# Designing a minibinder for a charged patch on arsenate reductase

A surface crowded with arginine and lysine poses a chemical problem. Its long, flexible side chains are comfortable in water, so a binder has to repay them for the water it displaces. Our target, arsenate reductase (glutaredoxin) from Pseudomonadota, presents such a patch, with glutamates alongside it.

The target sequence is: MITYTLYHNPRCSKSRQTLSLLEQHGITPNIVLYLKTPPSPAILASCLTALGLSPRALLRTQEEAYTTLNLASEQCTDAQLLQAMSDNPALIERPIVMKQTADSCQAILGRPPENVLQLLSQ

The starting minibinder, 63 residues long, is: SVTVDEFRKFLVTYFGGSNDPEDKADMSKDLRAFLARHGLSPDSLVDFDQFRRLFEAYDEMLQ

The predicted pose of the binder on its target:
Amino acid sequence: MITYTLYHNPRCSKSRQTLSLLEQHGITPNIVLYLKTPPSPAILASCLTALGLSPRALLRTQEEAYTTLNLASEQCTDAQLLQAMSDNPALIERPIVMKQTADSCQAILGRPPENVLQLLSQ
Amino acid sequence: SVTVDEFRKFLVTYFGGSNDPEDKADMSKDLRAFLARHGLSPDSLVDFDQFRRLFEAYDEMLQ
């Protein structure tokens, strides 16, 4: 069984375009409105592993919380960055698409949205 | 009444919410496509009723 999960912000054009590409290919993903239902640090860690990214690569540094929480500090651990993103979900770069199969988990960041097509070629 | 381009700029400001230049550029492009799908050229005029309907339609699309 193959499942797709989209961490979606409807106000983000790239997030909407990524969803449109999935739908054009006959895929109805599980939609997570992560600003309303923030992913836990454990879920974020799983996403980053599948993406092959560090926590800092997922941080939106223009957000107010990035400055107010001093997240630029090298003293912030990965665990602290994950917790900050879970507590302040506007910090999370979007969209994230997770493809889960019985024996694997793959992910892409839909920036540009066409990255999602990499998941569909398999 | 305002021009379509003035209306688009208002929508970018009202719905933008972010100071990220990439997000603003994306929204501006998205709004141009939205307004074009409604048959509006940039120099067309938007009266109050059309302003309200387009505003509500765009807001609903963002839900």

All structures and outcomes here are computed predictions, with no experiment behind them.

The starting binder meets the patch with acids. Its loop residue D20 forms a salt bridge with target R60 and rests against target Q62. Along its second helix, E22 pairs with target K14 and R111, D23 with target R60, R94 and R111, D26 with target K14, and D30 with target R16. In its third helix, L62 lies against target R11.

Each trial mutates the best design so far, called the template. Residues belong to the binder unless marked as the target's.

## Trial 1: D20Y, D26E and Y58W

What do D20Y, D26E and Y58W do to complex formation? They are predicted to disfavour it, and the template stays.

The variant has no reliable docked position. Tyrosine removes the charge that pairs with target R60, glutamate lengthens the acid facing target K14, and tryptophan enlarges a residue that only grazes target R16. Any of these could be responsible.

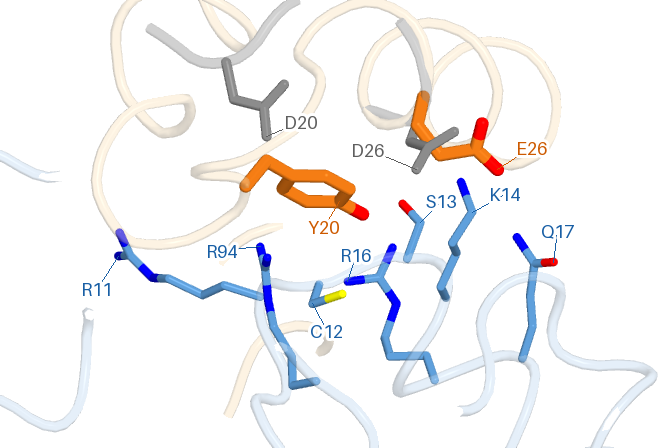
D20Y and D26E are overlaid on the template's pose near target R11, K14, R16 and R94, with old side chains gray, new ones orange and target residues blue. Each close-up shows one of several predicted models, with close polar atoms joined by dashes; the text counts only contacts that most of the models share.

## Trial 2: M61I

How does M61I alter the interaction? The predicted interaction is greatly enhanced, and this variant becomes the template.

In the third helix, methionine only brushes target R16, whereas isoleucine settles against it. The stiffer, branched side chain may give the arginine's hydrocarbon stem a better resting surface. Elsewhere, the F15 backbone gains a hydrogen bond to target R11 and D30 nestles against target S13, while D23 loses its bridge to target R111.

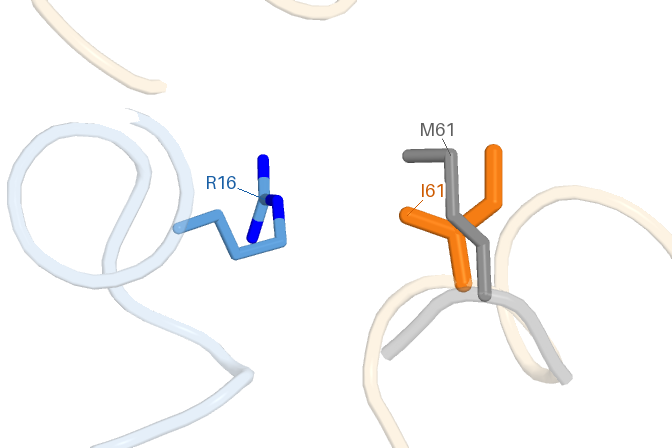
M61I is shown beside target R16.

## Trial 3: F15H

Does F15H improve, impair or maintain binding? It is expected to maintain it, and the template keeps F15.

This first-helix position retains its backbone hydrogen bond to target R11, and histidine adds a side-chain bond to the same arginine. The new bond may only repay the cost of shedding water.

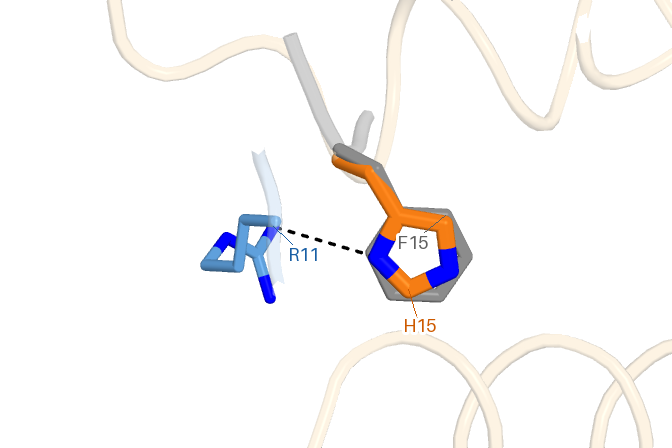
F15H is shown beside target R11.

## Trial 4: E22L, Y58F and I61V

How does complex formation respond to E22L, Y58F and I61V? It is predicted to be strongly disfavoured, so all three are dropped.

No convincing complex emerges. Leucine cannot replace E22's salt bridges to target K14 and R111, valine trims the side chain lying on target R16, and phenylalanine removes a hydroxyl near that arginine. The lost charge is a plausible cause, but it is not tested alone.

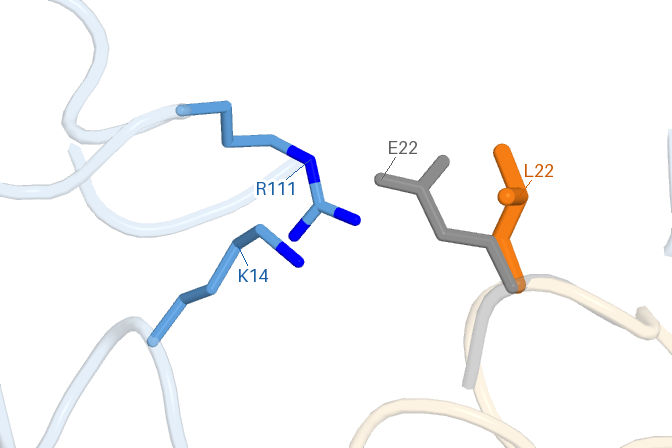
E22L is overlaid on the template's pose with target K14 and R111.

## Trial 5: F15Y

What does F15Y do to the interaction? The modelled interaction is diminished, and F15 stays.

Tyrosine leans on target R11, but the backbone hydrogen bond disappears. Phenylalanine and histidine both keep that bond and fare better, suggesting that it is worth more than the new packing.

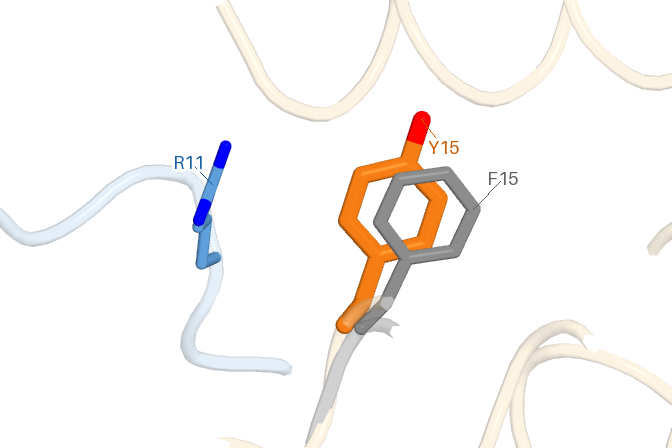
F15Y appears with target R11.

## Trial 6: D23S

Does D23S help binding, hurt it or neither? It is predicted to impair binding severely and is discarded.

In the template, D23 bridges target R60 and R94. With short, neutral serine there, the binder cannot be placed with confidence. This single mutation points to the carboxylate as an anchor between those arginines.

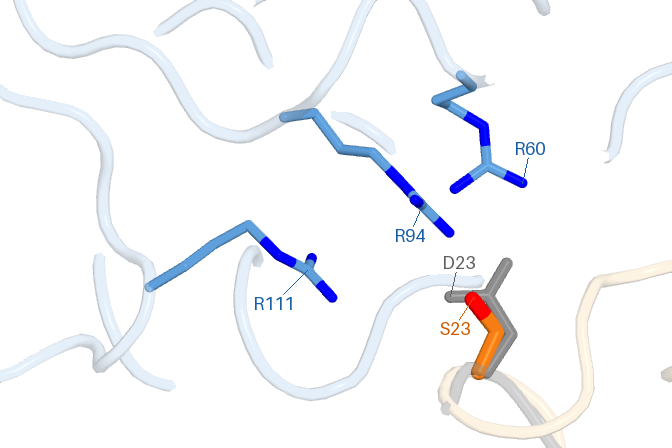
D23S is overlaid on the template's pose with target R60, R94 and R111.

## Trial 7: D23E, M27Q and D30N

What happens to complex formation with D23E, M27Q and D30N? It is computed to be heavily disfavoured, and the template stands.

The binder finds no dependable fit. Glutamate lengthens the acid serving target R60 and R94, glutamine adds polarity where M27 skims target R11, and asparagine neutralizes the partner of target R16. Their effects cannot be separated.

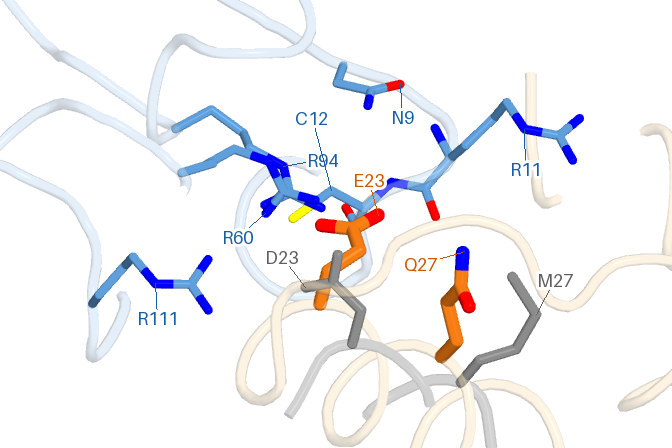
D23E and M27Q are overlaid on the template's pose near target R11, R60, R94 and R111.

## Trial 8: F15H, N19K and S41T

How do F15H, N19K and S41T change the interaction? It is predicted to be enhanced, and all three enter the template.

H15 keeps the backbone bond to target R11. In the loops, K19 lightly touches target Q62 where asparagine has no lasting contact, and position 41 stays uninvolved. F15H alone is neutral, so the gain probably involves the other mutations, though the contacts do little to explain it.

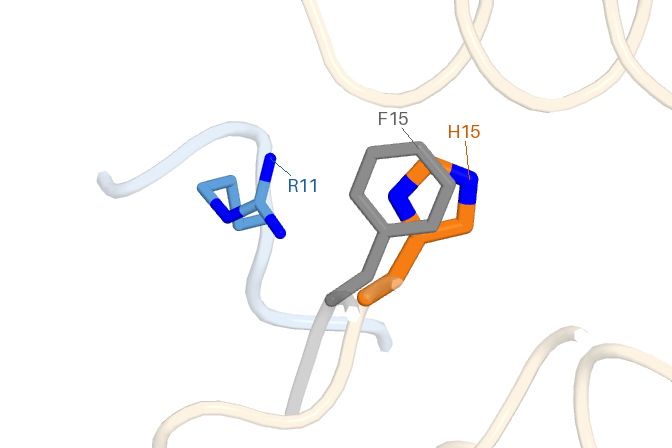
F15H is drawn next to target R11.

## Trial 9: G17D

Does G17D improve, impair or preserve binding? It is expected to impair it badly, so glycine stays.

Neither residue holds a steady contact with the target from this loop, so the contacts do not explain the loss. Glycine allows backbone shapes that other residues resist, which may matter in this particular template.

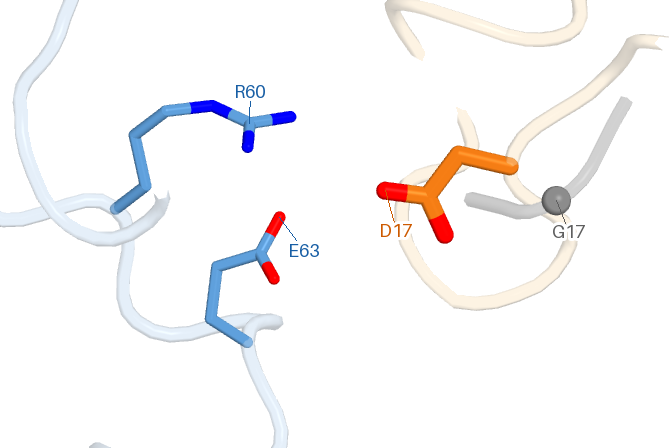
G17D is shown with target R60 and E63.

## Trial 10: D20S, D23E and L62R

How do D20S, D23E and L62R affect complex formation? It is predicted to be strongly disfavoured, and none is kept.

No trustworthy docking results. Serine gives up the salt bridge to target R60, glutamate changes the reach toward target R60 and R94, and arginine puts positive charge where leucine rests on target R11. D23E again fares poorly in company, so its own effect is uncertain.

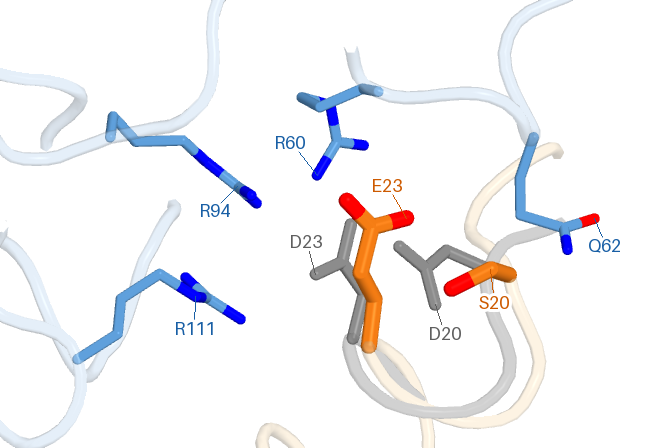
D23E and D20S are overlaid on the template's pose with target R60, Q62, R94 and R111.

## Trial 11: A33G

How does A33G alter the interaction? It leaves the predicted interaction essentially unaltered, and A33 remains.

Neither residue engages the target. Glycine tends to loosen helices, but this spot in the second helix seems to tolerate it.

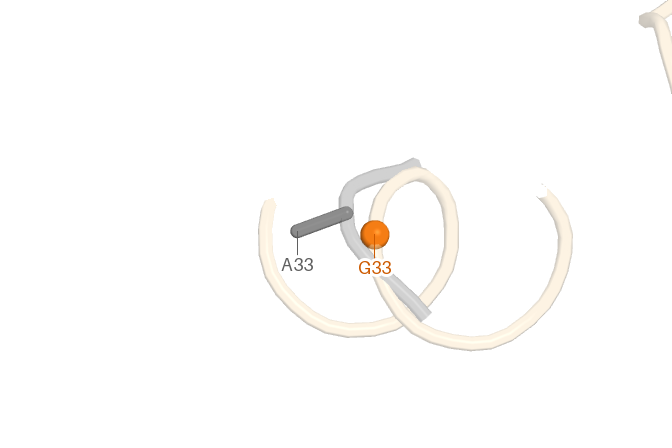
A33G is shown with no target residue close enough to draw.

## Trial 12: D26Y, Y58E and L62M

What do D26Y, Y58E and L62M mean for binding? They are expected to impair it sharply and are set aside.

The variant lacks a credible bound arrangement. D26 pairs with target K14 and R111 in this template, and tyrosine cannot supply that charge. Swapping a ring for an acid near target R16, or leucine for flexible methionine at target R11, may also contribute.

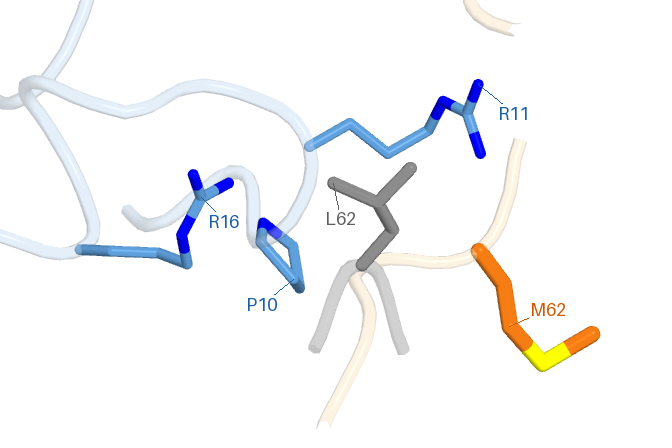
L62M is overlaid on the template's pose with target P10, R11 and R16.

## Trial 13: D43S

What does D43S do to complex formation? It is predicted to leave it largely unaffected and is not adopted.

Neither side chain at this loop position holds on to the target. Compare D23S: the same chemical swap appears costly where the acid has target partners and harmless where it has none.

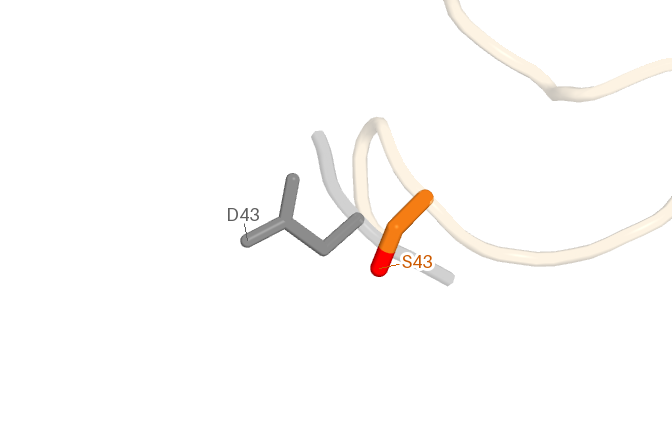
D43S is shown without any nearby target residue.

## Trial 14: D59A

How does the interaction respond to D59A? The computed interaction is about the same, and D59 stays.

Although it shares the third helix with I61 and L62, position 59 makes no lasting target contact as either residue, so its charge looks dispensable.

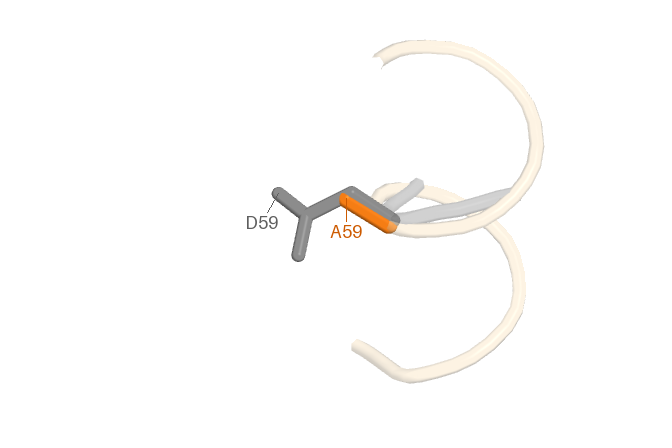
D59A appears with no target residue in drawing range.

## Trial 15: V4A, G17D and E60A

Do V4A, G17D and E60A improve, impair or maintain binding? They are predicted to improve it, and all three join the template.

Positions 4 and 60, in the first and third helices, have no steady target contact before or after. D17 now sits near target E63, a normally unfavourable meeting of like charges. The contacts do not explain the gain. Since G17D alone does so poorly, one or both alanines presumably offset or alter its effect.

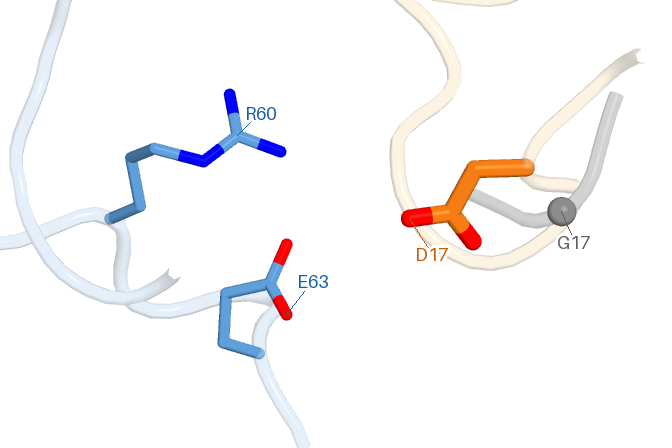
G17D is drawn with target R60 and E63.

## Trial 16: H15D

What happens to complex formation with H15D? It is predicted to be strongly disfavoured, and H15 is retained.

Histidine's backbone bonds to target R11, while the aspartate variant has no well-defined docked position. An acid near arginine sounds attractive, but aspartate suits helices poorly and lacks the ring of the other residues tried here, so it may disturb the local structure.

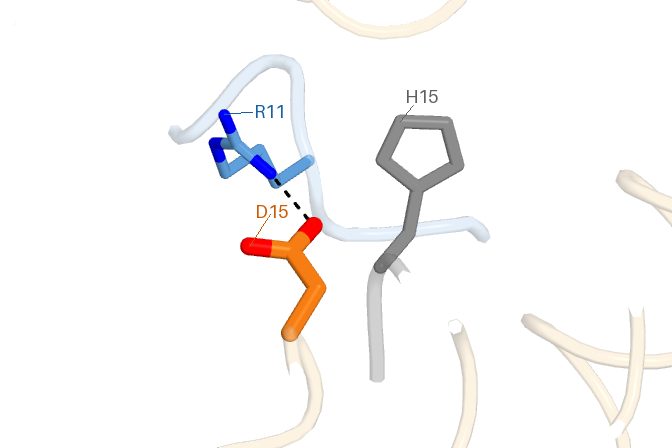
H15D is shown with target R11.

## Trial 17: D17R, K19E and L62D

How do D17R, K19E and L62D alter the interaction? The modelled interaction is greatly diminished, and the template is unchanged.

No reliable complex is found. Arginine at 17 could relieve repulsion from target E63, but the template's K19 now forms a salt bridge with target E64, which glutamate would repel. Aspartate at 62 also removes the nonpolar surface against target R11. No single mutation can be blamed.

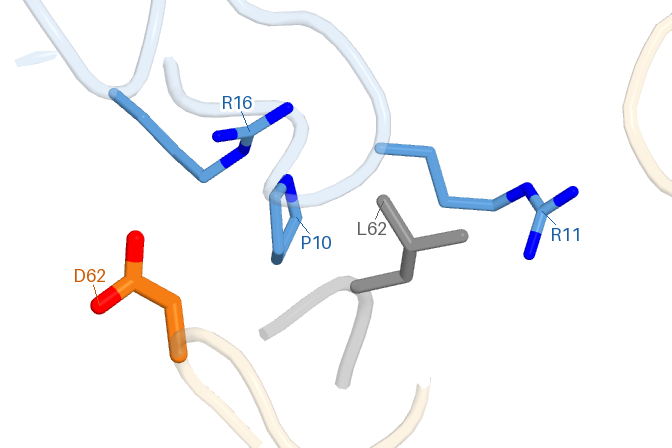
L62D is overlaid on the template's pose with target P10, R11 and R16.

## What this target wants from a binder

The best design comes from trial 15 and carries V4A, F15H, G17D, N19K, S41T, E60A and M61I. Its interface is modelled with confidence, and it is predicted to bind far better than the start.

Its sequence is: SVTADEFRKFLVTYHGDSKDPEDKADMSKDLRAFLARHGLTPDSLVDFDQFRRLFEAYDAILQ

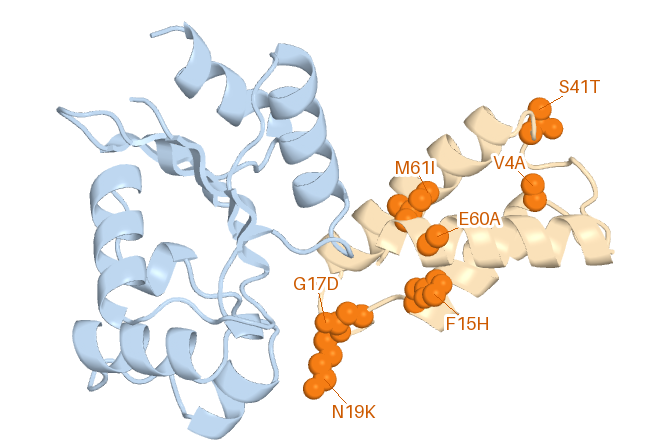
The final complex shows the target in pale blue and the binder in pale orange, with side chains that differ from the start as orange spheres.

The predictions favour precisely placed acids: D20 for target R60, D23 for target R60 and R94, E22 and D26 for target K14 and R111, and D30 for target R16. The evidence is clearest for D23, since the others change only in groups.

Beside these acids, they favour branched nonpolar side chains, with I61 on target R16 and, less certainly, L62 on target R11. Position 15 does best as histidine or phenylalanine, which preserve the backbone bond to target R11, and K19 offers a positive partner for target E64.

The changes to avoid, on these predictions, are neutralizing the paired acids, placing tyrosine or aspartate at 15, and probably lengthening the aspartates at 23 and 26 or putting charge at 62. Negative charge is no universal remedy on this positive patch, and even positions without target contacts need judging in the context of the whole binder.